Target, probable endonuclease 4: MLKLGSHVSLSSSSAGLLGAAKEAYSYGADTFMVYTGAPQNTRRSALDKLKIPEALDFMSQHNLSDIVVHAPYIINLASCKEDTYNLAREFLAVELQRAHAFGANYVVLHPGAFTTSTAQSGIERIIAGLNEVIQEHLPIVCLETMAGKGTEIGRNFEELSAIINGIKLQDKIGVCLDTCHMHDSGYDIVNNFDGVMEDFDNKVGQQFIKVLHINGSINICGAKKDRHANIGATSDNPRGEDKIGLQALHKIIRHPVFDNKPLILETPWLDDKHNLYKEEIALLRGEL

Starting design, an 85-residue minibinder: SLKEYVAEEFGVDINNPLFQAQYENFENELQSGDIDESDYPGLEKIEENPDTFNLKGIDLDDEEDTDLLQAMFLYMYQEQKKLEQ

Predicted structure:
């Protein structure tokens, strides 16, 4: 089953998670992704103010399922700076508890950036931090494939394999694939997606794939720039032309590995009030 | 240093872990070698009024203030680079 959705904001207008679920429903989504607060900070509203029971009831009545939580970008488990690393471990633990309270099964996490240290040291710190915070009753932490911008870790399947192999609770670690990131890091998802998935299975294991982020890219394959495009966007789109393309993305999301998995759009908004999520979901379903 | 200067301008404790995480994020963006100014909301406002822009009293728990912090890091970095020419 094709389970499409988008990122939606956790509403600050006292509608909380119910507001997010209603917004996803308005796009024709089957699923959705939220941050549990602003991705720029650690301020988090009390859970009892977020209308969680009301949101879950609304979702049950409207065939929405599989809330995905995205961890904020300030969590860097690869940091060589002890204060930043301590913040990352402590706040990831907080975010896992909040995601659990939302009824989410998945928390998407950028693996980290090693900045002034080394990739190897960063990988070791990610493993240690994840083993400290992952618990059997909490959501699966899904490491996202990264574009390889700057010092990002997770830019290739080898790095993901190294991290995953170090995790004690193997049933609580997974992967979020991102189409823009894989394309930008040099994987030929346009012309050889089946081969890319075979490579992933050989190095990591397809059983770890839990979530897909569906994004176009304004850049050529291997650019390592991480600039999302709207699905199938042409040169007249003010946010840029999609170099991956609708035909490729339509085929990718129908690969058997994604059956009943959350498929989440993170495409750019045209301006601060207008996104294309409803149209893009329809395009990906073949309804436009 | 750029980090010290910006912390002083905003009246923020340089040892605050959230400030440190914000600066680390900026460091990683610099190491990418491809800065896109559209990712820095508020940069144009700072650039238009650099001598009169007042950021004291920034709230590291406020989304707009943390976006302005990132923009100020970039602005100050760019000004430092102009002086090095």

The site consisted mostly of target loops. Binder helix 2 lay across target Tyr73, Ile74 and Leu87 and reached Lys81, Thr115 and Lys149. Acidic binder loops met target Arg43, Lys225 and Arg227, while helix 4 approached target Ala38 and Gln40. All structures and binding outcomes described here were computed rather than measured. Each round was compared with the reference, the best design up to that point.

## Round 1: D39E + E63Q

Binder loop residue Asp39 formed a salt bridge with target Arg227, and Glu63 in helix 4 rested against target Ala38 and Gln40. The predicted effect on affinity was detrimental, and the starting design remained the reference. No reliable binding geometry emerged, so contacts could not show whether the longer acid or the lost charge was responsible.

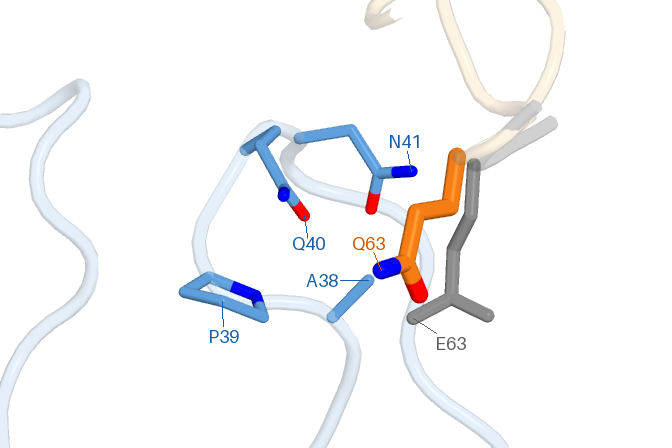
E63Q near target Ala38, Gln40 and Asn41, with the old side chain in gray, the new one in orange and target residues in blue. Throughout, dashed lines are the polar contacts of just the one model drawn; only those that persist from model to model count as bonds in the text.

## Round 2: A21L

Ala21 in binder helix 2 grazed target Ile74, Thr84 and Leu87. For this binder, A21L was predicted to hinder binding severely, and it was discarded. The variant could not be placed with confidence, suggesting too little room for a branched side chain.

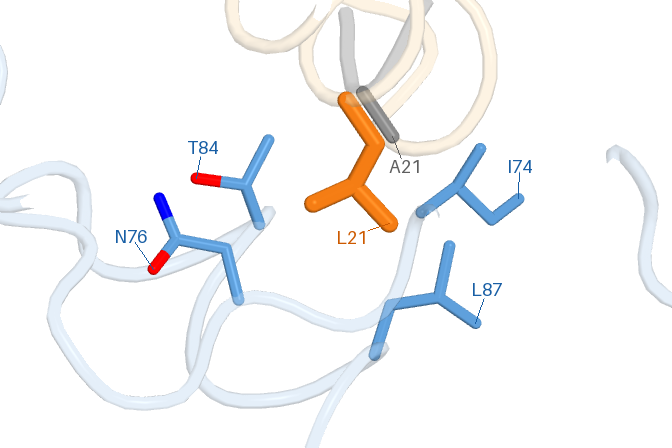
A21L beside target Ile74, Asn76, Thr84 and Leu87.

## Round 3: D61E + A71G

Binder loop residue Asp61 lay against target Arg43 and hydrogen-bonded through its backbone to target Asn41. Ala71 in helix 4 had no stable target contact. The computed call was better binding, and the variant became the reference.

Glu61 kept those contacts and added hydrogen bonds to target Thr42 and Arg43, although binder Asp39 lost its salt bridge and Leu18 its packing against target Asn41. The extra methylene plausibly let the acid reach the target loop's backbone, but its effect was not separated from that of A71G.

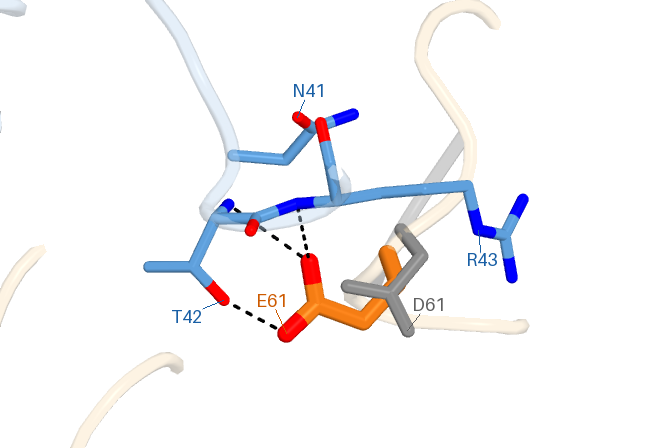
D61E with target Asn41, Thr42 and Arg43.

## Round 4: L18F

Leu18 in binder helix 2 made only glancing contact with target Thr42, Ile74 and Leu87. Predicted affinity was greatly diminished versus the reference, and leucine was retained. No dependable pose was obtained; a rigid aromatic ring may have been too bulky here.

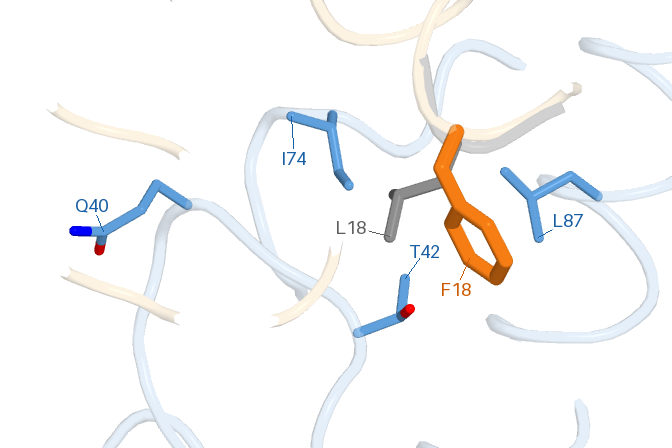
L18F among target Gln40, Thr42, Ile74 and Leu87.

## Round 5: L18W + E29W

Both substitutions lay in helix 2, replacing the lightly engaged Leu18 and Glu29, the salt-bridge partner of target Lys149. The modelled effect was strongly unfavorable for binding, and neither was kept. The binder's placement became uncertain. Crowding at position 18 would agree with the phenylalanine result, but removal of the charge pair could also have contributed.

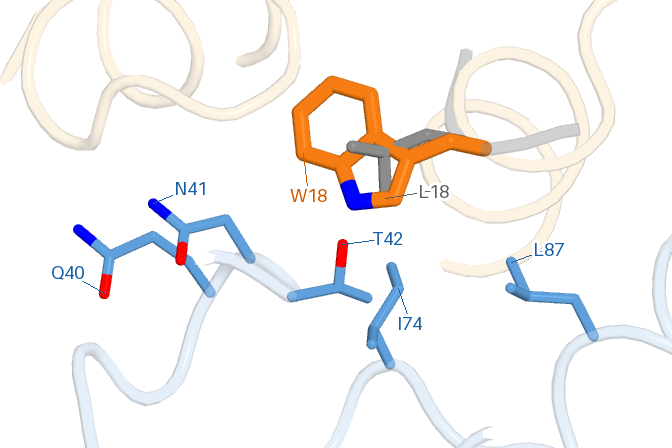
L18W near target Asn41, Thr42, Ile74 and Leu87.

## Round 6: N25H + F53L

Asn25 in helix 2 sat against target Tyr73, whereas binder loop residue Phe53 had no persistent target contact. The predicted binding call was a gain, and both substitutions entered the reference.

His25 still met Tyr73, and Leu53 made no lasting contact. New packing appeared between binder Leu18 and target Leu87, and between binder Gln31 and target Thr151. An imidazole may suit the tyrosine ring better than a small amide does, though an indirect effect of F53L could not be excluded.

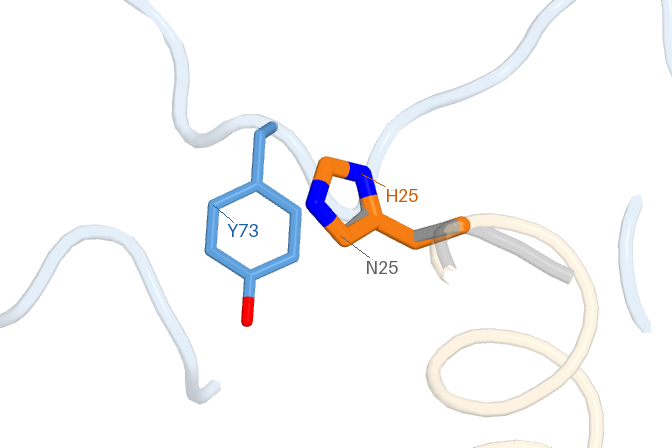
N25H beside target Tyr73.

## Round 7: E29D + T66K

Binder Glu29 paired with target Lys149, and Thr66 in helix 4 brushed target Gln40. The expected effect on affinity was highly detrimental, so the reference stood. The complex could not be modelled confidently. Aspartate may have been too short for the salt bridge, or lysine poorly accommodated beside Gln40.

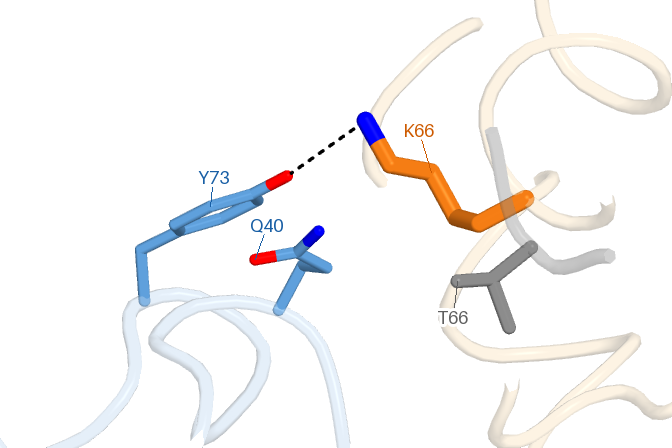
T66K with target Gln40 and Tyr73.

## Round 8: Q22L

Gln22 in helix 2 hydrogen-bonded to target Tyr73 and the backbone of target Gln40. In this binder, Q22L was predicted to help binding and was carried forward.

Leu22 packed against Gln40, and binder Gln70 now supplied a hydrogen bond to Tyr73. Binder Leu18 shifted its packing from target Leu87 to Asn41 and Ile74. A nonpolar side chain may have been less costly to bury here than an amide, which must shed bound water.

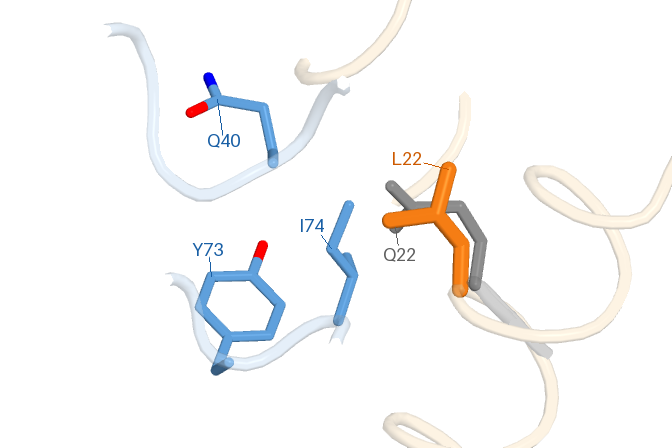
Q22L among target Gln40, Tyr73 and Ile74.

## Round 9: E29K + E61H

Binder Glu29 bridged to target Lys149, while Glu61 hydrogen-bonded along target Asn41 to Arg43. Computed affinity fell far below that of the reference, and both glutamates were retained.

Lys29 put a positive charge close to Lys149. His61 preserved packing and the bonds made by its own backbone, but lost the glutamate's side-chain bonds. Charge repulsion and the thinner hydrogen-bond network were both plausible causes.

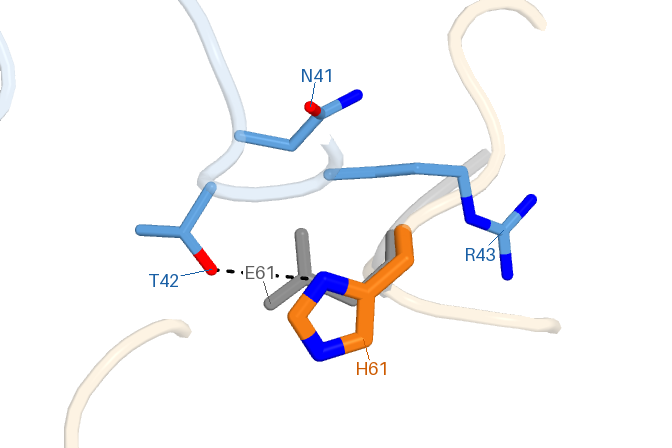
E61H alongside target Asn41, Thr42 and Arg43.

## Round 10: T66S

In the reference, Thr66 of helix 4 now packed against target Gln40. Predicted affinity improved with T66S, which gave the new reference.

Ser66 maintained the packing and added a hydrogen bond to the Gln40 backbone, while binder Leu22 loosened its contact with that residue. Removing the methyl group probably let the hydroxyl adopt a better bonding orientation.

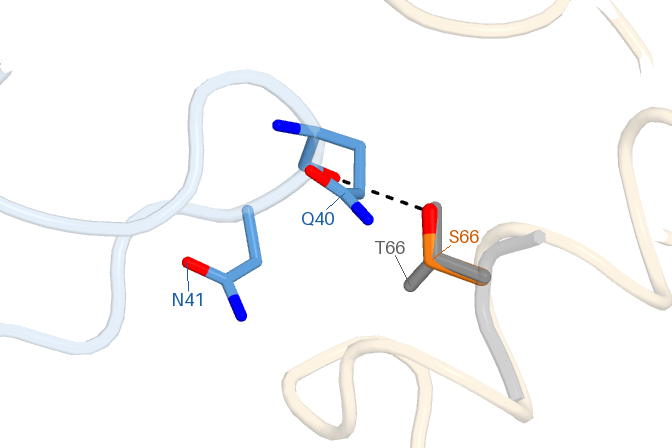
T66S near target Gln40 and Asn41.

## Round 11: D36N + E63R

Binder loop residue Asp36 touched target Arg227, and Glu63 in helix 4 touched target Ala38. The modelled effect was roughly neutral for binding, and the pair was not adopted.

Both contacts persisted, and Arg63 also reached target Gln40. Neither acid had formed a salt bridge in the reference, which may explain the tolerance, although opposing effects could have cancelled.

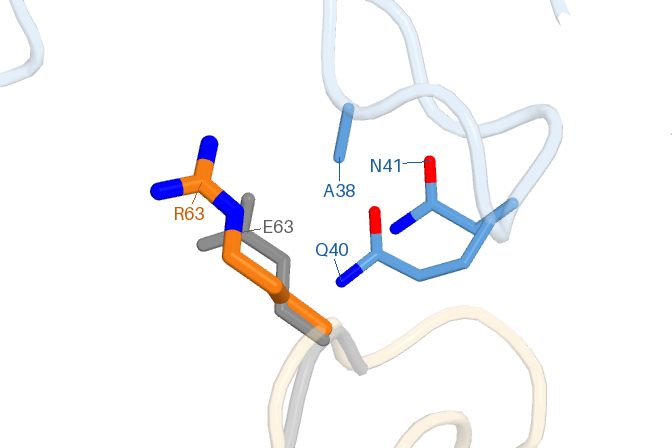
E63R with target Ala38, Gln40 and Asn41.

## Round 12: E24M + E29W

Glu24 in helix 2 hydrogen-bonded to target Asn76 and Ser79 and lay against Thr84 and Thr115; binder Glu29 paired with target Lys149. The binding call was a large predicted loss, leaving the reference unchanged.

The binder shifted, and neither new residue held a target contact. Binder Asn28 and Gln31 also disengaged from target Ala113 and Thr115, respectively. Removing two polar anchors together probably unseated the helix.

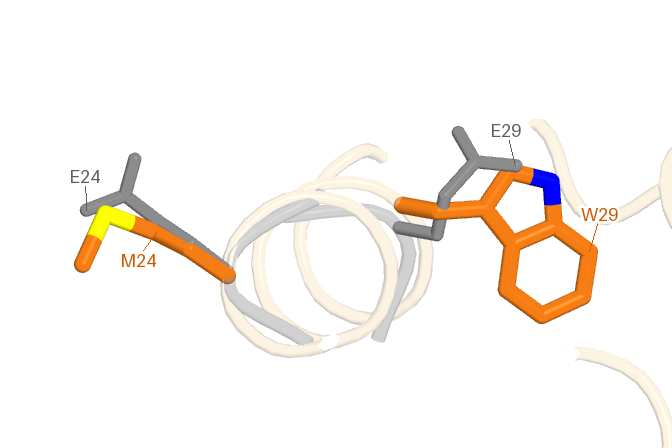
E24M + E29W, with the old binder laid onto the new pose and no target residue close enough to be drawn.

## Round 13: S66K + Q70L

In helix 4, Ser66 hydrogen-bonded to the backbone of target Gln40, and Gln70 to target Tyr73. The effect on predicted affinity was severely detrimental, and both substitutions were dropped.

No trustworthy pose was found. Leucine cannot form the side-chain bond to Tyr73, and lysine may have crowded Gln40, but their contributions were not separated.

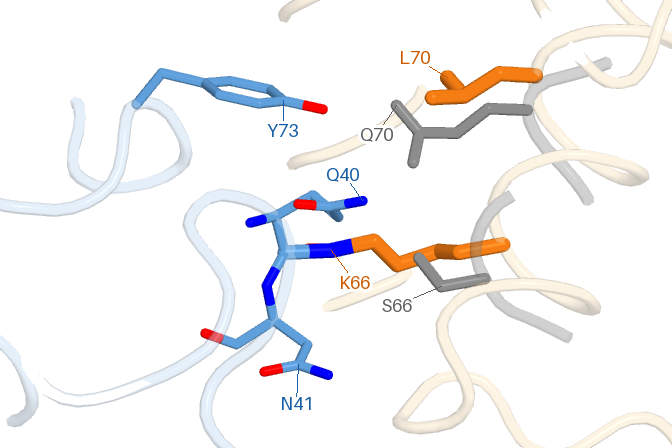
S66K + Q70L near target Gln40, Asn41 and Tyr73.

## Round 14: L22N

Leu22 in helix 2 only skimmed target Gln40, Tyr73 and Ile74. For this binder, L22N was computed to hinder binding, so leucine stayed.

Asn22 restored a hydrogen bond to the Gln40 backbone. Some packing was gained elsewhere on the helix, but binder Glu24 lost packing with target Ser79 and Thr84, as did binder Asn28 with target Ala113. Both amides tested here thus trailed leucine, suggesting that nonpolar character mattered more than this hydrogen bond.

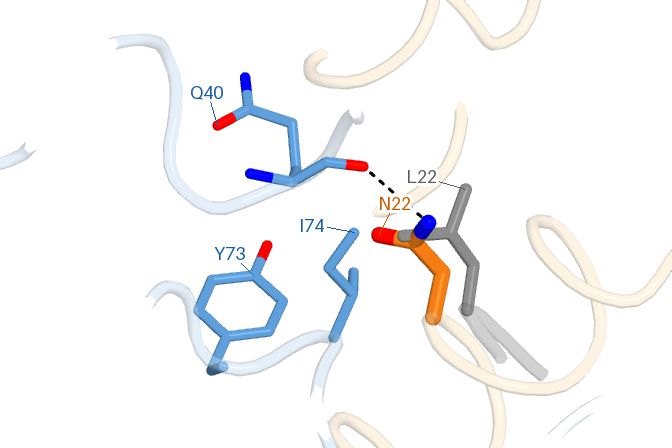
L22N beside target Gln40, Tyr73 and Ile74.

## Final design and target preferences

The best design came from round 10: SLKEYVAEEFGVDINNPLFQALYEHFENELQSGDIDESDYPGLEKIEENPDTLNLKGIDLEDEEDSDLLQGMFLYMYQEQKKLEQ

It carried Q22L + N25H + F53L + D61E + T66S + A71G, had a confidently modelled interface, and was predicted to bind far better than the starting design.

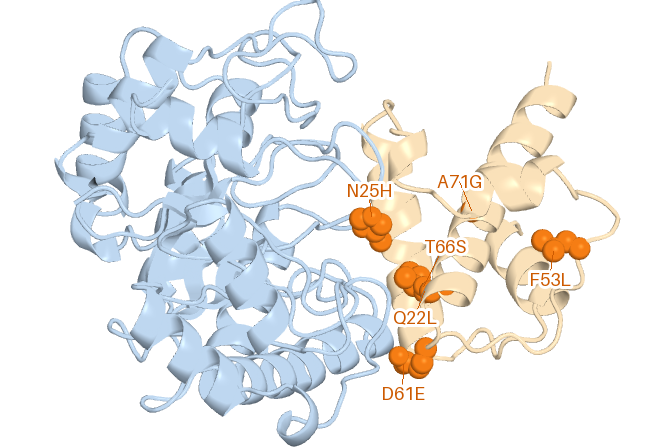
The final complex, with the target in pale blue, the binder in pale orange and side chains that differ from the start as orange spheres.

The predictions favored a largely polar interface carried by binder helix 2: Glu24 bonding to target Asn76 and Ser79, and Glu29 pairing with target Lys149. On the same helix, they favored a small residue at 21 and leucine at 18 and 22, and accommodated histidine at 25 against target Tyr73. The target loop from Gln40 to Arg43 was best matched by a small hydroxyl side chain at binder position 66 and, on evidence from paired substitutions, glutamate at 61. Binder Gln70 bonded to target Tyr73, while acids at 27, 34 and 59, never varied, paired with target Lys81, Arg227 and Arg43, respectively.

The predictions argued against aromatic bulk at 18, a larger side chain at 21 and amides at 22. Replacing Glu24, Glu29 or Gln70, or placing lysine at 66, was tested only alongside another substitution, but every such design suffered a large predicted loss.